A binder at this site on the DUF3800 domain-containing protein from the Terrabacteria group faced a mixed chemical problem. The mostly helical surface placed nonpolar side chains among arginines and aspartates, so covering its greasy parts also meant accommodating charges of both signs.

Target sequence: MRTAYVDESEPGGGLDHTVYVLAAVVITSEESESARAAIRDATPRRMRKLHWYEALRAQRISWLDLLRRAVEVVVVRYDGAAARVERRRRHCLERLVWELERHAVDRLVLESRGRAGDDGDRSMLDALRRRGVGRRIRHEHIRGEDEPLTALADLACGAHMAGYDRAVDATVILVN

Starting minibinder, 64 residues: MESDLQESLQAFAERMAPRVSDEELDRFSIDLYLDYRRNGSGGLSAEEYAEAMAEAALEEVRRR

Nothing was measured in a lab: the structures were predicted, and each effect was judged by how the model scored the interface.

At the start, the binder's first helix laid Q6 and L9 against the target's A58 to S62 stretch. Its second helix ran from L25 and D26, beside target R57, through I30 and Y33, over target I61 and A167, to R37, near target D65 and R68. Each variant was made from the best design so far.

## Variant 1: L25F

L25F, in the second helix, scored far below the starting design. The leucine had rested against target R57, and with phenylalanine the model could not place the binder reliably. A rigid ring may have been too bulky there. The mutation was dropped.

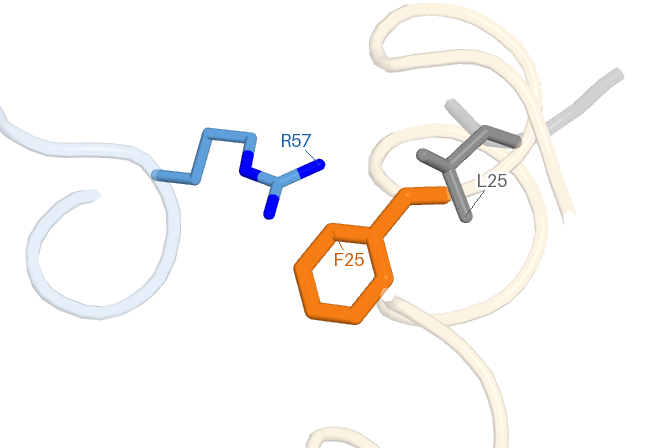
L25F beside target R57, with the old side chain in gray, the new one in orange and target residues in blue. These views use one predicted model apiece and draw its polar contacts as dashes; the text counts only contacts that most of the models share.

## Variant 2: L25S

With L25S, predicted binding was also far weaker, and the binder's placement was again uncertain. Small, polar serine probably could not replace leucine against the hydrocarbon stem of target R57. The two substitutions suggested a need for a medium-sized nonpolar side chain, and L25 stayed.

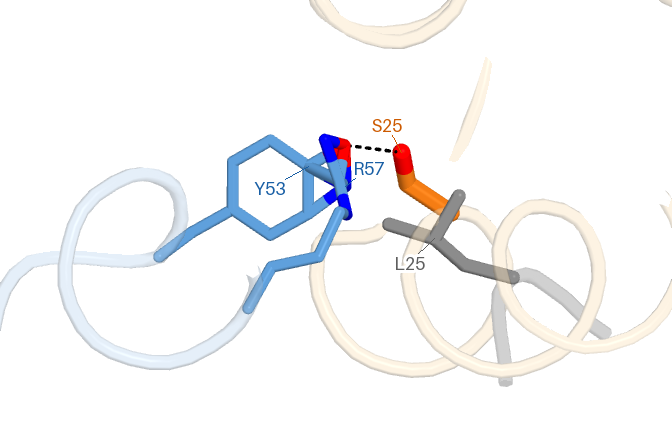
L25S with target Y53 and R57.

## Variant 3: Q6E

Q6E, in the first helix, scored far above the start and became the best design so far. Glutamine had touched target A58, Q59 and S62 and hydrogen-bonded to Q59. Glutamate kept only the packing against A58 and Q59. Binder L5 now met target S62, while binder Y33 lost its hydrogen bond to the side chain of target D65. These shifts did not readily explain the gain, though a negative charge may have suited the arginine-rich site.

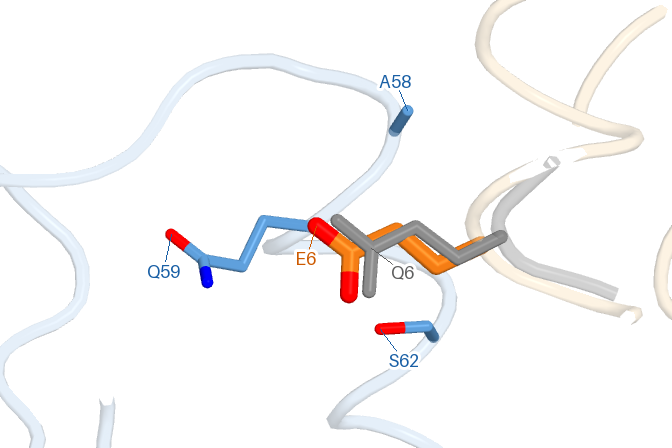
Q6E with target A58, Q59 and S62.

## Variant 4: M1P and R27D

Together, M1P at the binder's N-terminus and R27D in its second helix strengthened predicted binding, and both were carried forward. Methionine had grazed target D41, whereas proline made no lasting contact. Aspartate preserved position 27's backbone hydrogen bond to target R166 and added a salt bridge with it. Replacing a like charge with an opposite one was a plausible benefit, but neither mutation was tested alone.

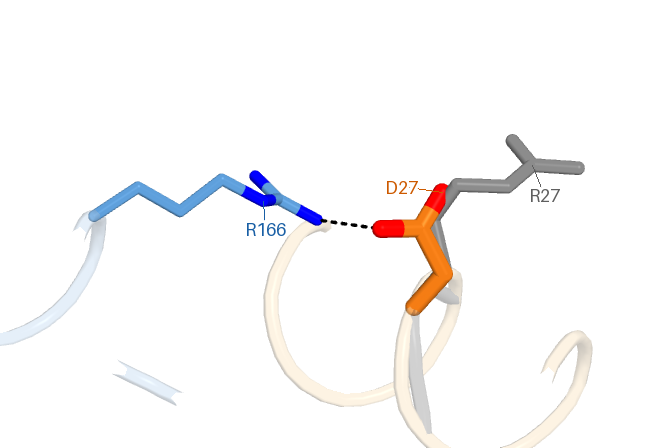
R27D beside target R166.

## Variant 5: D22L and D27A

The second-helix pair D22L and D27A was far less likely to bind, by the model, than the best design so far, and was discarded. Binder D22 had only brushed target R57, while D27 had paired with target R166. No dependable complex emerged without them. Removing negative charge near these arginines probably hurt, although the cost could not be divided between the mutations.

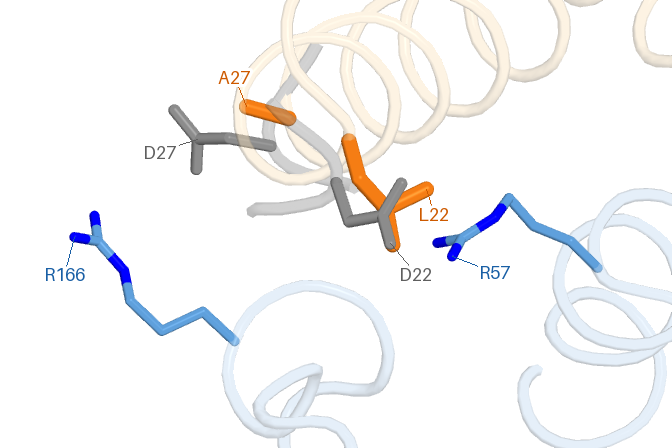
D22L and D27A with target R57 and R166.

## Variant 6: A17S

A17S, in the first helix, scored below the best design so far and was not kept. Neither residue made a consistent contact with the target, so the interface offered no explanation. Serine favors helices less than alanine does and may have unsettled the binder's own fold.

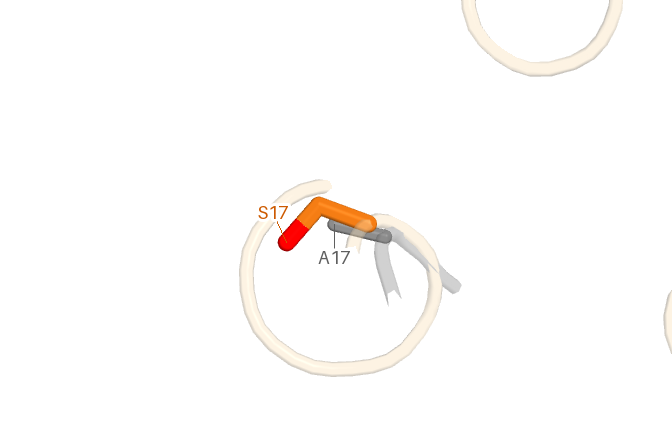
A17S, with no target residue near enough to draw.

## Variant 7: D26P

Predicted binding fell sharply with D26P, in the second helix. The aspartate had formed a salt bridge with target R57 and had both packed against and hydrogen-bonded to target Y164. With proline, the model found no convincing arrangement. Proline lacks both the carboxylate and a backbone amide hydrogen, so lost contacts, a distorted helix or both could have been responsible. D26 was retained.

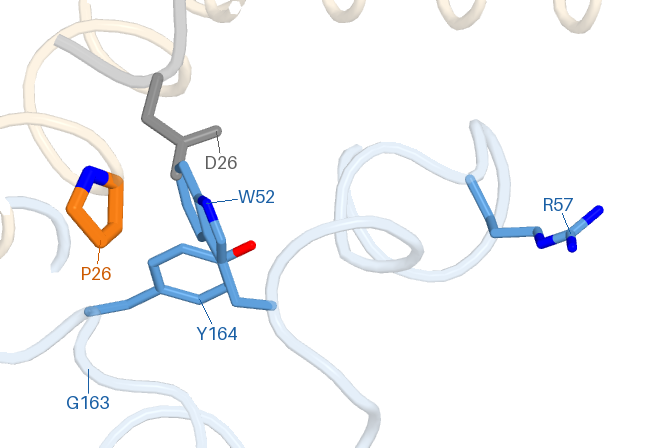
D26P with target W52, R57, G163 and Y164.

## Variant 8: Y33I

Further along that helix, Y33I scored far below the best design so far. Tyrosine had spread across target I61, L64, D65 and A167 and hydrogen-bonded to the D65 backbone. The isoleucine variant could not be positioned with confidence and was set aside. Nonpolar character alone apparently could not replace the ring's reach and its hydroxyl.

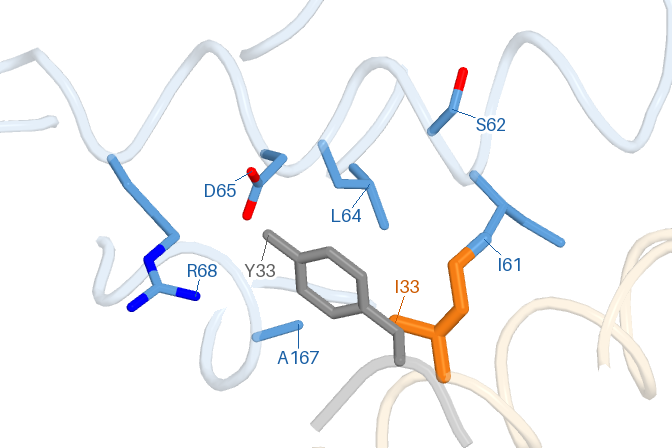
Y33I with target I61, S62, L64, D65, R68 and A167.

## Variant 9: E7R

E7R, in the first helix, made the design more likely to bind, by the model, and was carried forward. Position 7 had no stable target contact before or after, but binder R37 gained a salt bridge with target D169. The benefit may therefore have been indirect, perhaps through a small change in how the helices sat.

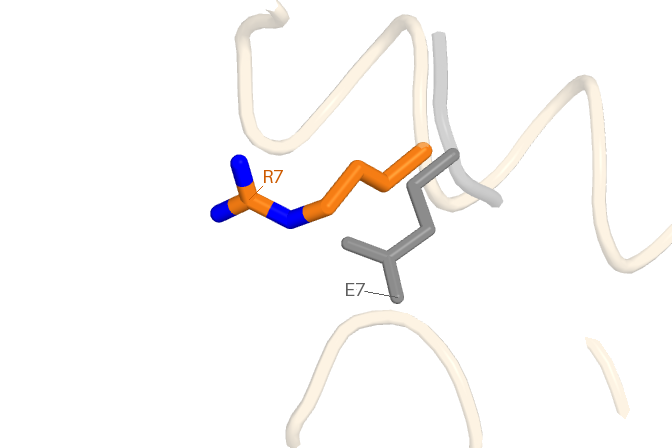
E7R, with no target residue within drawing range.

## Variant 10: S29F

S29F, in the second helix, gave far weaker predicted binding and was rejected. Serine had lightly touched target R57 and I61, and phenylalanine pressed against both, as well as A58. However, binder E6 came away from target A58, binder I30 left target I61, and binder D27 lost its backbone hydrogen bond to target R166. The ring seemed to act as a wedge, displacing existing contacts to make its own.

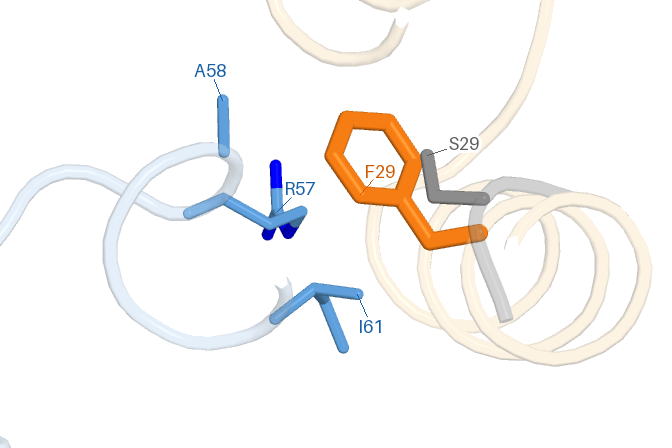
S29F with target R57, A58 and I61.

## Variant 11: D22N and L34F

Combining D22N and L34F, both in the second helix, put the variant far below the best design so far, and neither was kept. Binder D22 had skimmed target R57, and binder L34 had skimmed target R166 and A167. The variant had no trustworthy placement. Lost charge, added bulk or both might have been the cause.

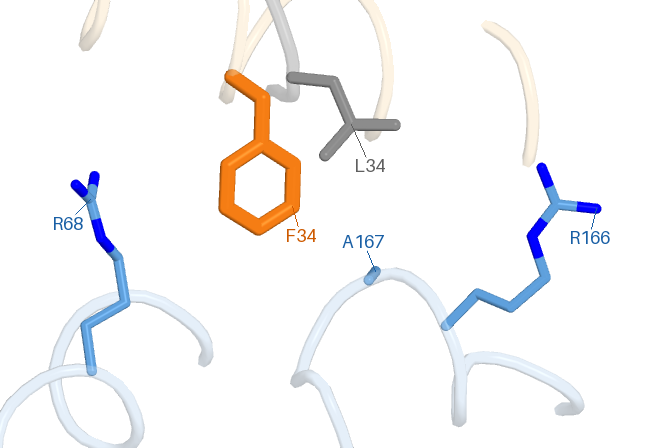
L34F with target R68, R166 and A167.

## Variant 12: E6T

By the model, E6T made binding far less likely, so glutamate stayed in the first helix. Threonine exchanged the packing against target A58 and Q59 for a hydrogen bond to target S62, and binder Q10 settled against A58. Meanwhile, binder R37 lost its salt bridge with target D169 and its hydrogen bond to the backbone of target A167. Glutamate had now outscored both neutral residues tried here, consistent with a role for its charge.

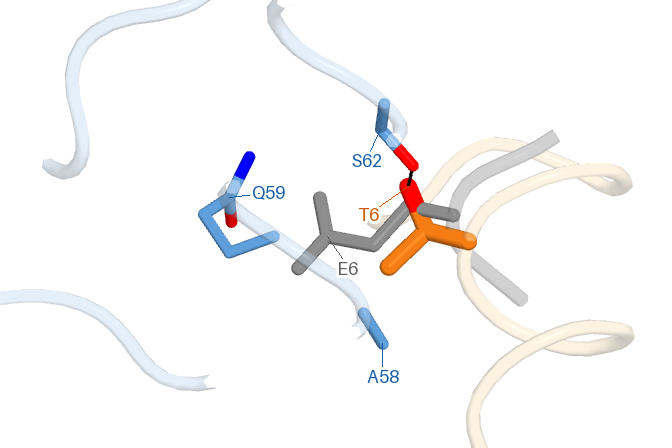
E6T with target A58, Q59 and S62.

## Variant 13: S29M

S29M scored about level with the best design so far and was not adopted. Like phenylalanine, methionine reached target R57, A58 and I61 and cost binder E6 its contact with A58. This time the contacts of binder D27 and I30 survived, and binder D22 gained a salt bridge with target R57. A flexible chain probably fitted where a rigid ring could not, though with no net advantage over serine.

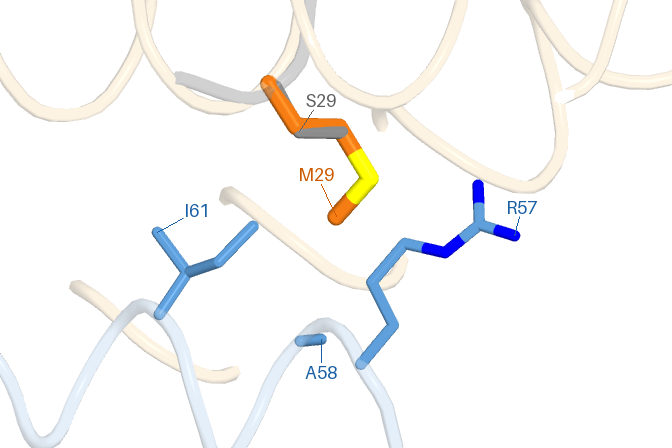
S29M with target R57, A58 and I61.

## Variant 14: P18S and I30L

P18S, in a binder loop, and I30L, in the second helix, together left predicted binding essentially unchanged, and neither was carried forward. Position 18 had no persistent target contact in either form. Leucine kept isoleucine's packing against target I61, Y164 and R166 but not A167, and binder R37 lost its hydrogen bond to the A167 backbone. A similar nonpolar side chain seemed tolerable, unless the mutations offset each other.

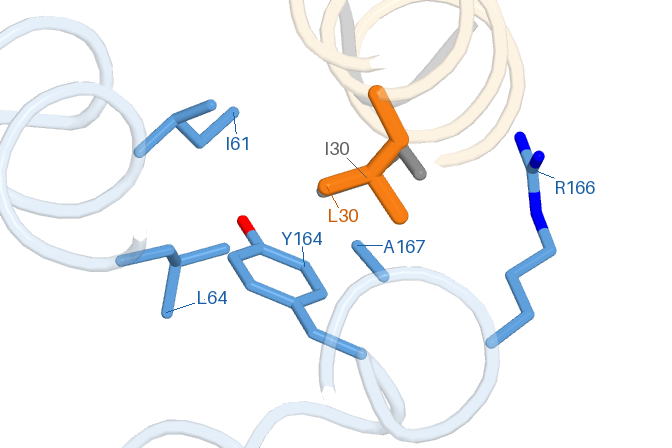
I30L with target I61, L64, Y164, R166 and A167.

## Variant 15: Q10N

Q10N, in the first helix, scored much the same as the best design so far, and glutamine remained. Both amides made only glancing contact with target A58, so shortening the side chain probably gave up little.

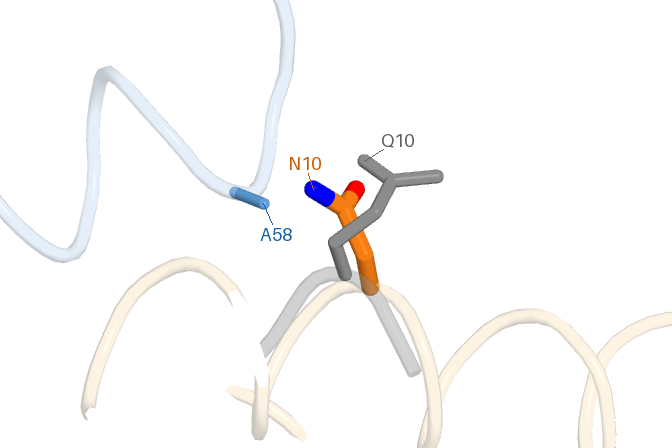
Q10N beside target A58.

## Variant 16: L34P

Predicted binding was far weaker with L34P, which was discarded. Leucine had made only marginal contact with target R166 and A167, yet with proline the model could not settle on a complex. Proline likely disrupted the helix that presented binder Y33 and R37.

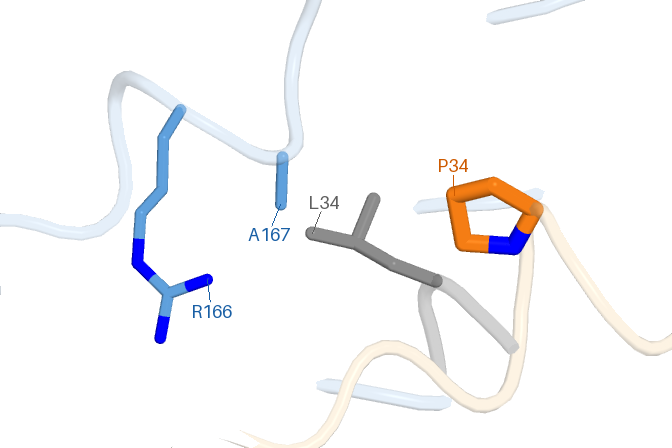
L34P laid onto the earlier design's pose, with target R166 and A167.

## The final design

The best design overall was variant 9, carrying M1P, Q6E, E7R and R27D: PESDLERSLQAFAERMAPRVSDEELDDFSIDLYLDYRRNGSGGLSAEEYAEAMAEAALEEVRRR

It scored far above the start, and its interface was predicted with confidence. In this final structure, binder Y33 hydrogen-bonded to both the side chain and backbone of target D65. Binder D27 showed its backbone hydrogen bond to target R166 without the earlier salt bridge.

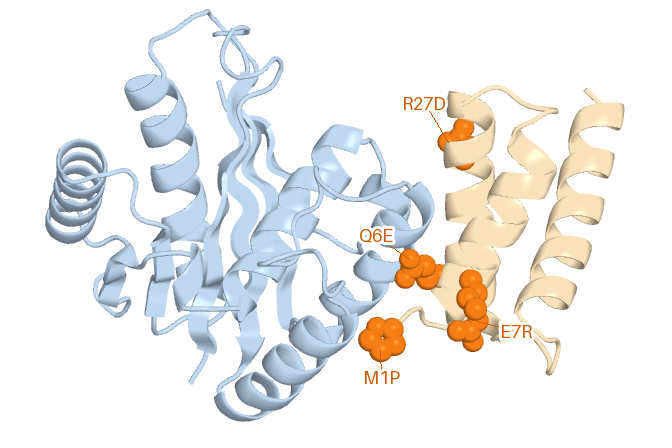
The final complex, with the target in pale blue, the binder in pale orange and side chains that differ from the start as orange spheres.

## What this target wanted

The predictions favored a nonpolar center flanked by acidic residues. Binder L9, I30 and Y33 covered the patch around target I61, with tyrosine strongly preferred to isoleucine at 33 and leucine apparently acceptable at 30. Target R57 was best met by leucine at binder position 25 and aspartate at 26, which also engaged target Y164. Binder D27 and D31 faced target R166, and binder R37 reached target D169, although L9, D31 and R37 were never mutated. In the first helix, the model favored glutamate at 6, the largest gain from a single mutation, along with arginine at 7 and alanine at 17.

The predictions disfavored proline within the second helix, phenylalanine at 25 or 29, and serine at 25. Both variants that removed binder D22 also scored far lower, though each carried another mutation. Extra packing at position 29 brought no predicted gain, so a small residue there was enough.